Client: The target is the nucleoid-structuring protein H-NS from Halorhodospira: MTSKQLEAINLEAFTDQELDTLEKRVAKERKRRDRSRIEEAEREIRLVAAKYGIKLEEALSDLNGRTGPSRRRVPPKYRHPHDPDTTWSGRGRTPRWIQEWEQQGGSREELRIAH

The starting antibody Fv, numbered sequentially along each chain, is: VH: EVQLVQSGPELKKPGASVKVSCKASGYTFTRYNINWVRQAPGQGLEWMGWILTNTRVPTYADDFKGRFVFSLDTSVSTAYLQISSLKAEDTAVYYCERLGKSSNWGQGTLVTVSS VL: DIQVTQSPSSLSASVGDRVTITCITSTDIDDELNWYQQKPGKVPKLLISGASKLLPGVPSRFSGSGSGTDFTLTISSLQPEDVATYYCLQLPGPYLTFGQGTKVEIK

Modelled complex:
């Protein structure tokens, strides 16, 4: 679709329901593209690891080793409510599962890992 | 082997109370949350709510706010559902579920409320 | 609160038919949807987690697809042992919601 074709779209002619449908379709396509980019990046990373005769898991383990014993790993602070292996340190960008939890009226402190 | 074993069937009169137990084994109890699910005779599954086993925080679906109370005894890896002021429409099978990337269900507890 | 609409409420099909069940959510839930099977007189069983991931031991004729708001469970070739009620469960918390269920029968 060219820029000219996009400008020809008459949004005022759409019903509210049609606008909602269009918005959802745009959002769905953007998400599909994000997944496609992530999948392609993962595929490329695996190919690079294979090129040097290493499994991806070994390469990631070695990379973690370079950040090594002189650099303390940040302990997990929150646990995903449906996947106990998914955790978040509380540092950096807020994961989507925390954002969704809070958007639906939850508090992240409900998901806190007790020590 | 992961197991959730629920207490046996209950026959109650309107106005009474009942406490259903769900004893978990085969895993670290506080790593997974416990769902409570109701199924009235001939009806579909209703999510009643859950209890976050790590923080002991219960969440109740709107229809189950009030007479329904979730609790835990982590020393014996057991979740409880208490229903007070029983009504005939509380007649159902009550399930506990450990939800994660896999799922394990209790065998269900039939609560019958009849005058 | 996230609304879930599951369709159809029931269906009847012949052995070998392709069966399709849908769940539509009121908001984008990414791939955070599970599919359950409940055979008559049995406890529910998880078939598919995260919209598309078959659990171990689930026959390959079952598949899940979709993301965002539109989700589909497909049985590529219906077998007699697939007679059950099927439910989706939306997972973004703190409130979860089952679909209304789809009762699948053999003609």
């Amino acid at each position: 679709m060219t820029s000219k074709q996009l400008e020809a779209i008459n949004l005022e002619a759409f019903t509210d329901q049609e606008l909602d449908t269009l918005e959802k379709r745009v959002a769905k396509e953007r998400k599909r593209r994000d997944r496609s980019r992530i999948e392609e990046a993962e595929r490329e990373i695996r190919l690079v690891a294979a090129k040097y005769g290493i499994k991806l898991e070994e390469a990631l383990s070695d990379l973690n080793g370079r950040t090594g014993p002189s650099r303390r790993r940040v302990p997990p602070k929150y646990r995903h409510p449906h996947d106990p292996d998914t955790t978040w340190s509380g540092r950096g960008r807020t994961p989507r599962w925390i954002q969704e939890w809070e958007q639906q009226g939850g508090s992240r402190e409900e998901l806190r890992i007790a020590h | 082997e992961v197991q959730l074993v629920q207490s046996g069937p209950e026959l109650k009169k309107p106005g009474a109370s009942v406490k259903v137990s769900c004893k978990a084994s085969g895993y670290t109890f506080t790593r997974y949350n416990i769902n409570w699910v109701r199924q009235a005779p001939g009806q579909g599954l209703e999510w009643m709510g859950w209890i976050l086993t790590n923080t002991r925080v219960p969440t109740y679906a709107d229809d189950f706010k009030g007479r329904f109370v979730f609790s835990l005894d982590t020393s014996v890896s057991t979740a409880y559902l208490q229903i007070s002021s029983l009504k005939a429409e509380d007649t159902a099978v009550y399930y506990c579920e450990r939800l994660g990337k896999s799922s394990n269900w209790g065998q269900g507890t039939l609560v019958t409320v009849s005058s | 609160d996230i609304q879930v609409t599951q369709s159809p409420s029931s269906l009847s099909a012949s052995v070998g038919d392709r069966v399709t069940i849908t769940c539509i959510t009121s908001t984008d839930i990414d791939d955070e949807l599970n599919w359950y099977q409940q055979k008559p007189g049995k406890v529910p069983k998880l078939l598919i987690s995260g919209a598309s991931k078959l659990l171990p031991g689930v026959p390959s004729r079952f598949s899940g697809s979709g993301s965002g708001t539109d989700f589909t469970l497909t049985i590529s070739s219906l077998q007699p042992e697939d007679v059950a009620t099927y439910y989706c469960l939306q997972l973004p918390g703190p409130y979860l919601t089952f679909g209304q269920g789809t009762k699948v029968e053999i003609k």

Consultant: All structures and binding outcomes here are predictions from modeled complexes, not measurements.

Client: I'm tempted to drop HC L99→F. Would I miss a better binder?

Consultant: No, predicted binding is about the same. The leucine only grazes the target's P81 and H82, and the phenylalanine cannot be placed reliably. The starting design remains the baseline, our best so far. I'll mark binder residues HC (heavy chain) or LC (light chain); unmarked ones are the target's.

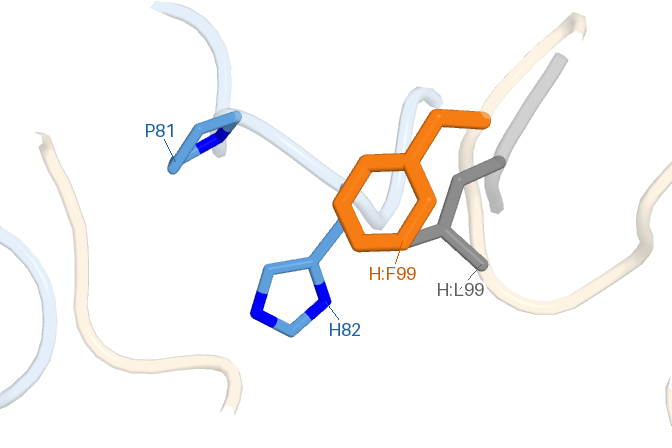
HC L99→F beside P81 and H82, with the old side chain gray, the new one orange and target residues blue. Here and below, any dashes link polar atoms that lie close in one sampled model; the text counts only contacts that most of the models share.

Client: Would HC N33→L hurt the binder's grip?

Consultant: Yes, it is predicted to weaken binding. The asparagine hydrogen-bonds to the P81 backbone, which a leucine side chain cannot do. That may be the cause, though the variant's pose is uncertain.

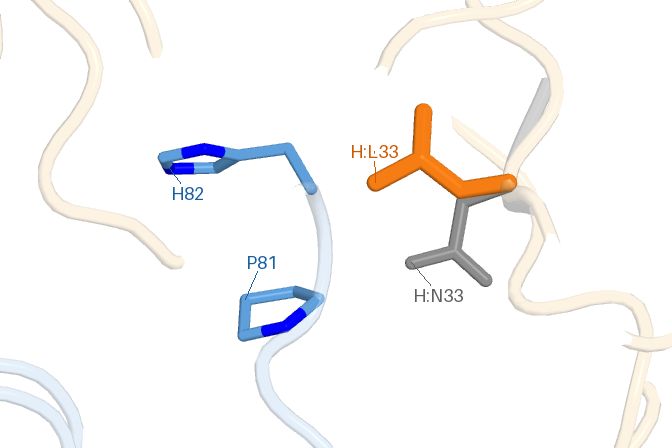
HC N33→L with P81 and H82.

Client: In which direction does LC P94→Y push binding?

Consultant: Downward, in the prediction. This CDR-L3 proline rests against W101, Q104 and G106. A bulky ring may not fit there, but no dependable pose emerges to confirm that.

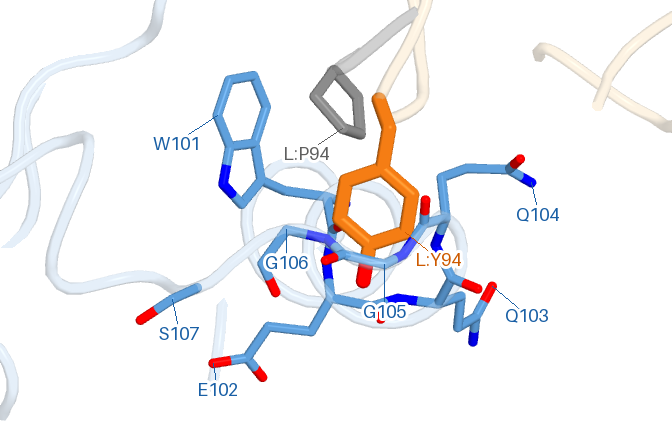
LC P94→Y laid onto the baseline's pose, with target residues W101 through S107.

Client: Is LC P94→K predicted to bind more strongly?

Consultant: Yes, it appears to bind far more strongly. Lysine keeps the packing on W101 and G106, adds a backbone hydrogen bond to Q104 and forms a salt bridge with E110. Its slender chain and positive tip seem to suit a hydrophobic surface with an acid alongside. LC D28 and LC Y95 also gain backbone hydrogen bonds, to R96 and Q104 respectively. This becomes the baseline.

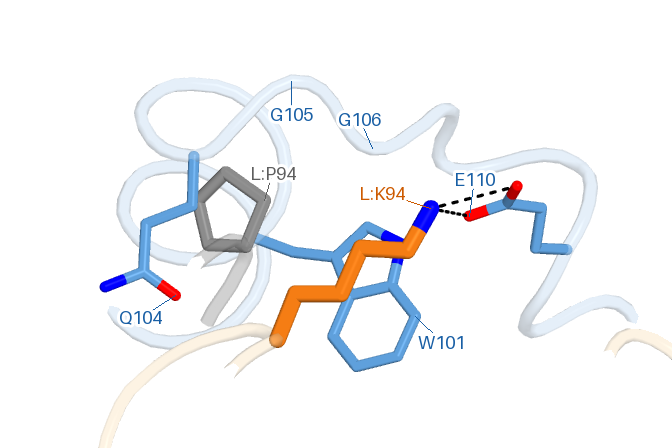
LC P94→K with W101, Q104, G106 and E110.

Client: If we swap in HC R31→Q, HC K101→Y and LC K94→M, does the binder hold on differently?

Consultant: Yes, its predicted hold is far weaker. The edits remove the charges behind three salt bridges, to D85, D83 and E110 respectively. With no reliable pose and three simultaneous changes, I can't apportion blame.

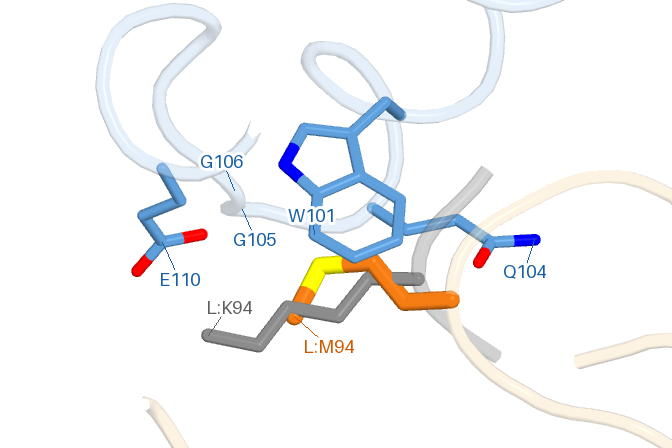
LC K94→M with W101, Q104, G106 and E110.

Client: Would dropping the combination of HC R31→Q, LC D31→E and LC G93→Q cost me a better binder?

Consultant: No, drop it; predicted binding declines sharply. HC Q31 loses the D85 salt bridge, and LC E31 makes only glancing contacts. LC Q93 gains hydrogen bonds to H82 and E100, but the binder shifts and LC D28 loses its bonds to R96. No single edit is isolated.

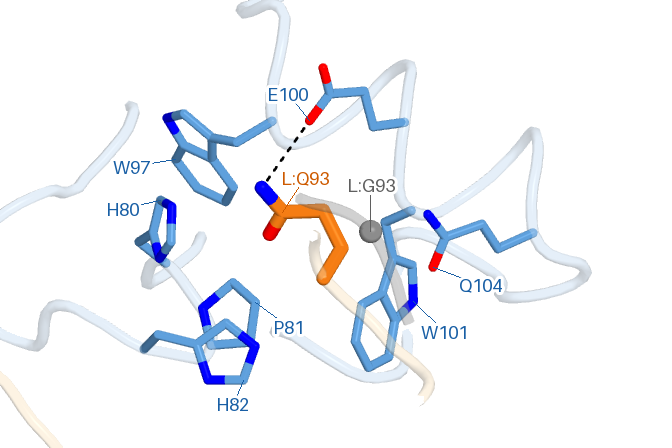
LC G93→Q with H82, W97, E100 and neighboring target residues.

Client: Would HC K101→P, LC E32→T and LC S52→H together hurt the grip?

Consultant: No, modeled binding holds steady. The proline still touches D83 but gives up the salt bridge, while the threonine removes a negative charge near E100. Those effects might cancel. LC position 52 has no steady contact either way. The baseline stays.

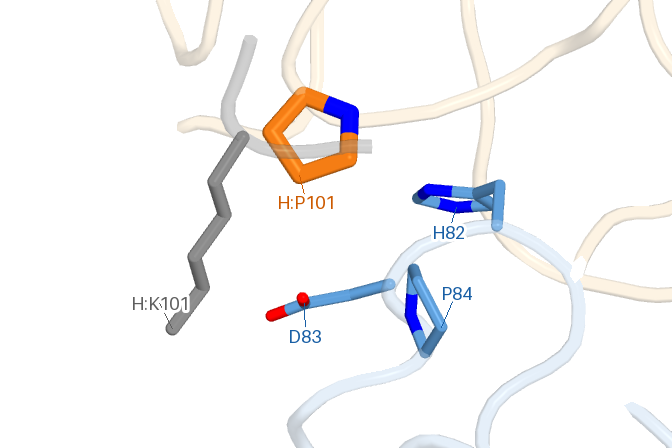
HC K101→P with H82, D83 and P84.

Client: Which way does LC P92→V push binding?

Consultant: Nowhere; the prediction stays put. Proline only brushes E100 and Q104. Valine packs against E100 and makes a backbone hydrogen bond to Q104, yet these additions bring no clear gain.

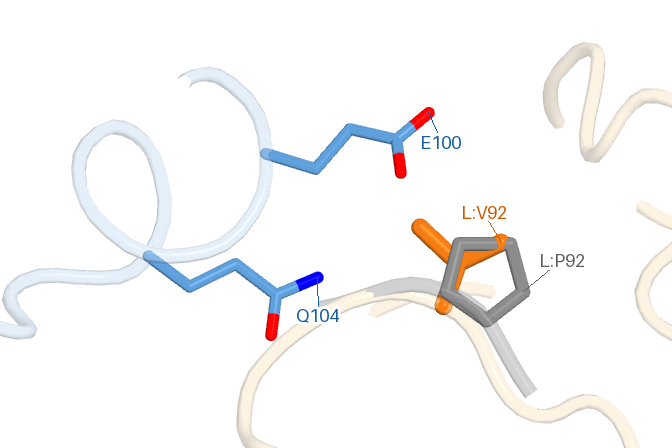
LC P92→V with E100 and Q104.

Client: Is LC D28→Q predicted to bind more strongly?

Consultant: No, it appears comparable. Glutamine gives up both the salt bridge and the backbone hydrogen bond to R96, so these seem dispensable, perhaps because LC D30 also pairs with that arginine.

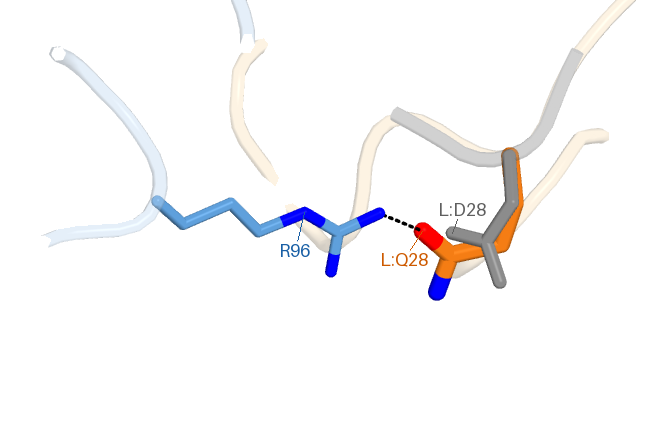
LC D28→Q with R96.

Client: If we swap in LC G93→S, does the hold change?

Consultant: Yes, it is predicted to loosen. Glycine barely meets the target, whereas serine packs on E100 and hydrogen-bonds to H82 and the W101 backbone. However, the pose shifts and LC D28 loses its backbone bond to R96. Extra contacts alone don't ensure a better design.

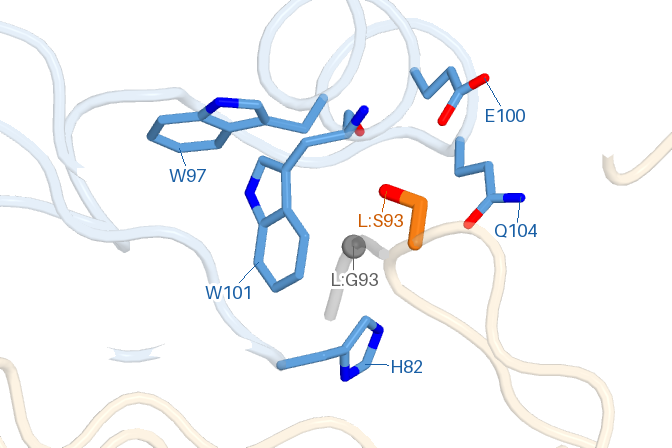
LC G93→S with H82, E100, W101 and neighboring target residues.

Client: I'm tempted to drop HC R31→Y. Would I miss anything?

Consultant: No, predicted binding declines. Tyrosine keeps the P84 packing and replaces a like-charge encounter with R79 with packing, but the D85 salt bridge goes and the binder shifts. I infer that the bridge is worth the repulsion.

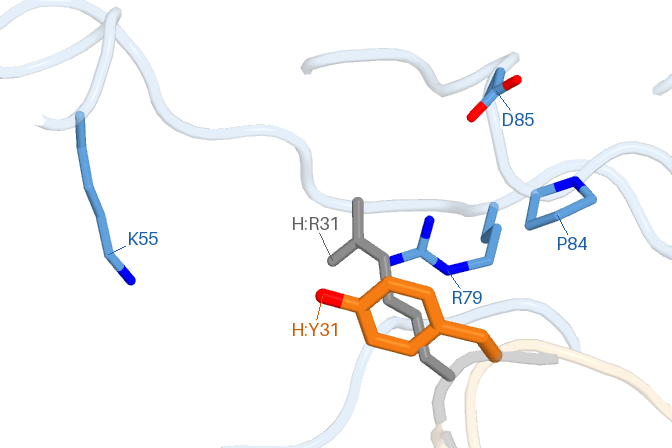
HC R31→Y with R79, P84 and D85.

Client: Would LC G93→I hurt the grip?

Consultant: No, binding is expected to hold steady. Isoleucine nestles against H80, P81, W97, E100 and W101, while the pose moves and LC D28 loses its bonds to R96. Broad hydrophobic packing may offset the displacement in a way serine's contacts cannot. The baseline keeps glycine.

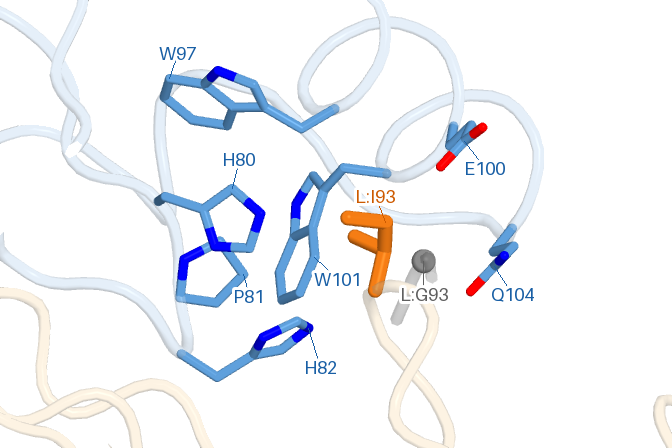
LC G93→I with H80, P81, W97, E100 and W101.

Client: In which direction does LC P92→N push binding?

Consultant: Upward, in the prediction, so it becomes the baseline. Like valine, asparagine packs on E100 and bonds to Q104 through its backbone, but it also hydrogen-bonds to E100, plausibly the deciding difference. The like-charge contact between LC E32 and E100 disappears too.

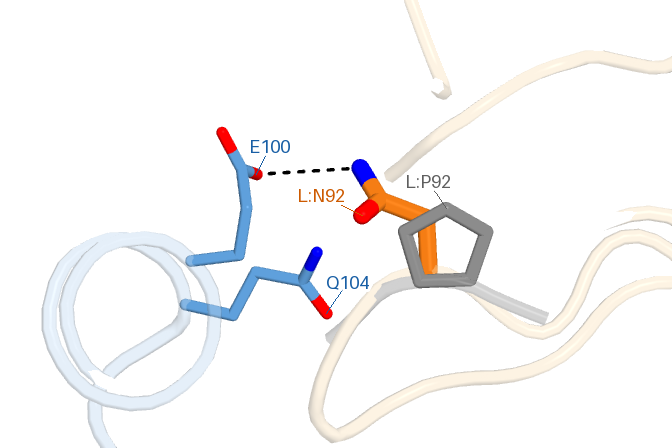
LC P92→N with E100 and Q104.

Client: Is LC E32→K predicted to bind more strongly?

Consultant: No, it appears to bind more weakly. In this baseline the glutamate hydrogen-bonds to H80 and H82, while lysine finds no steady partner. Contacts around H82 rearrange, and HC K101 loses its D83 salt bridge. These losses may explain the decline, though the earlier combination containing threonine here was tolerated.

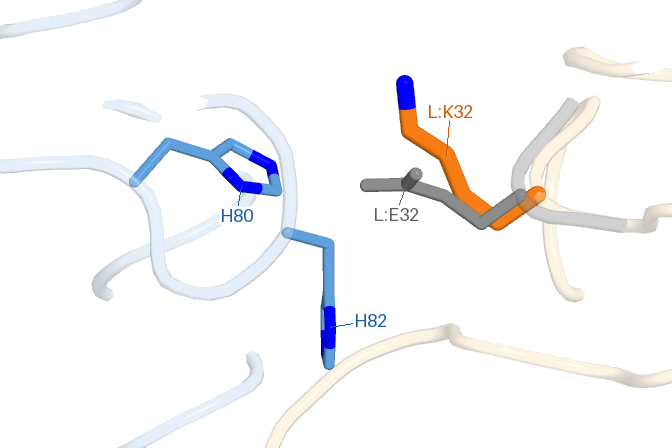
LC E32→K with H80 and H82.

Client: If we swap in HC L99→A, does the hold change?

Consultant: Yes, the modeled hold weakens. In this baseline the leucine packs against H82; alanine only skims P81. HC W50 and LC L96 pick up contact with H82, but LC E32 loses its hydrogen bond there. In these surroundings, the rearrangement apparently doesn't compensate.

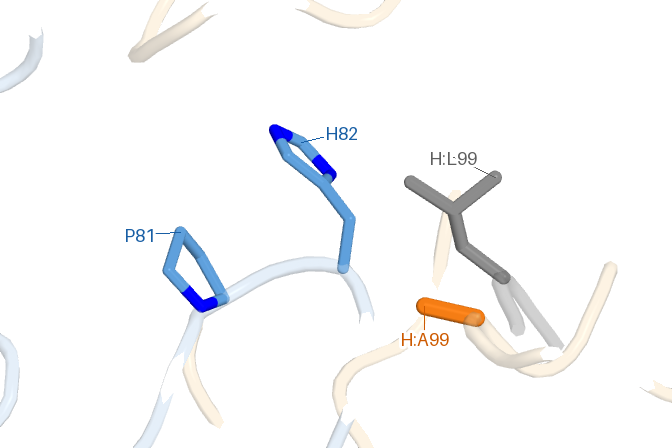
HC L99→A with P81 and H82.

Client: Would dropping the combination of HC N33→F, HC L52→R and LC N92→Y mean missing a better binder?

Consultant: No, predicted binding falls steeply. The original residues hydrogen-bond to P81, pack on W101 and E110, and hydrogen-bond to E100, respectively. All three replacements are larger, so crowding is possible, but the pose is too uncertain to single out a cause.

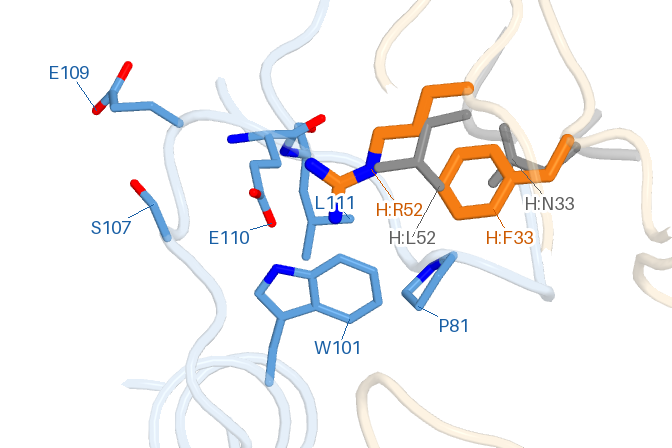
HC N33→F and HC L52→R laid onto the baseline's pose, with P81, W101, E110 and L111.

Client: Would HC W50→I, HC V57→I and HC L99→A together hurt the grip?

Consultant: No, they are predicted to improve it, giving a new baseline. HC I50 gives up tryptophan's packing on P81 and W101, HC I57 keeps the E110 contact, and HC A99 touches the target only lightly. HC G100 and LC G93 gain backbone hydrogen bonds to H82, while LC E32 and LC L91 lose their bonds to it. Smaller side chains may let that target loop settle differently. HC L99→A was unfavorable alone, so context matters and the credit goes to the combination.

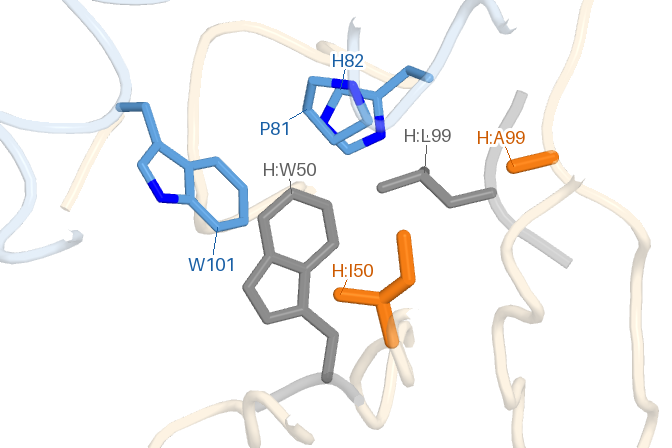
HC W50→I and HC L99→A with P81, H82 and W101.

Client: Which design is best overall?

Consultant: That baseline, carrying LC P94→K, LC P92→N, HC W50→I, HC V57→I and HC L99→A. It is predicted to bind far better than the start, with a confidently modeled interface.

Its sequence is: VH: EVQLVQSGPELKKPGASVKVSCKASGYTFTRYNINWVRQAPGQGLEWMGIILTNTRIPTYADDFKGRFVFSLDTSVSTAYLQISSLKAEDTAVYYCERAGKSSNWGQGTLVTVSS VL: DIQVTQSPSSLSASVGDRVTITCITSTDIDDELNWYQQKPGKVPKLLISGASKLLPGVPSRFSGSGSGTDFTLTISSLQPEDVATYYCLQLNGKYLTFGQGTKVEIK

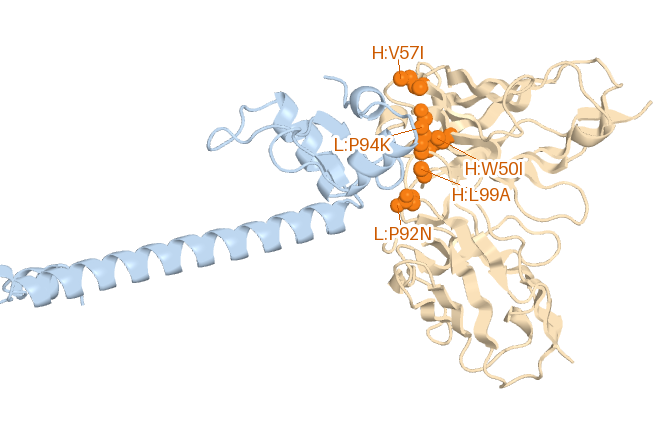
The whole final complex, target pale blue and binder pale orange, with side chains that differ from the start as orange spheres.

Client: What does this target want from a binder?

Consultant: The predictions favor lysine at LC 94, lying along W101 to reach E110, and a small hydrogen-bonding amide at LC 92 for E100 and Q104. For the P81–D85 loop, they favor asparagine at HC 33, arginine at HC 31 to pair with D85, and backbone hydrogen bonds to H82. Aliphatic side chains at HC 52 and HC 57 pack around W101 and E110, and LC acids meet R96, though the one at LC 28 seems optional.

They disfavor tyrosine at LC 94 or HC 31, leucine at HC 33, lysine at LC 32, and shrinking HC 99 on its own. At LC 93 they give no reason to leave glycine: every variant with a side chain there shifts the pose without a predicted gain.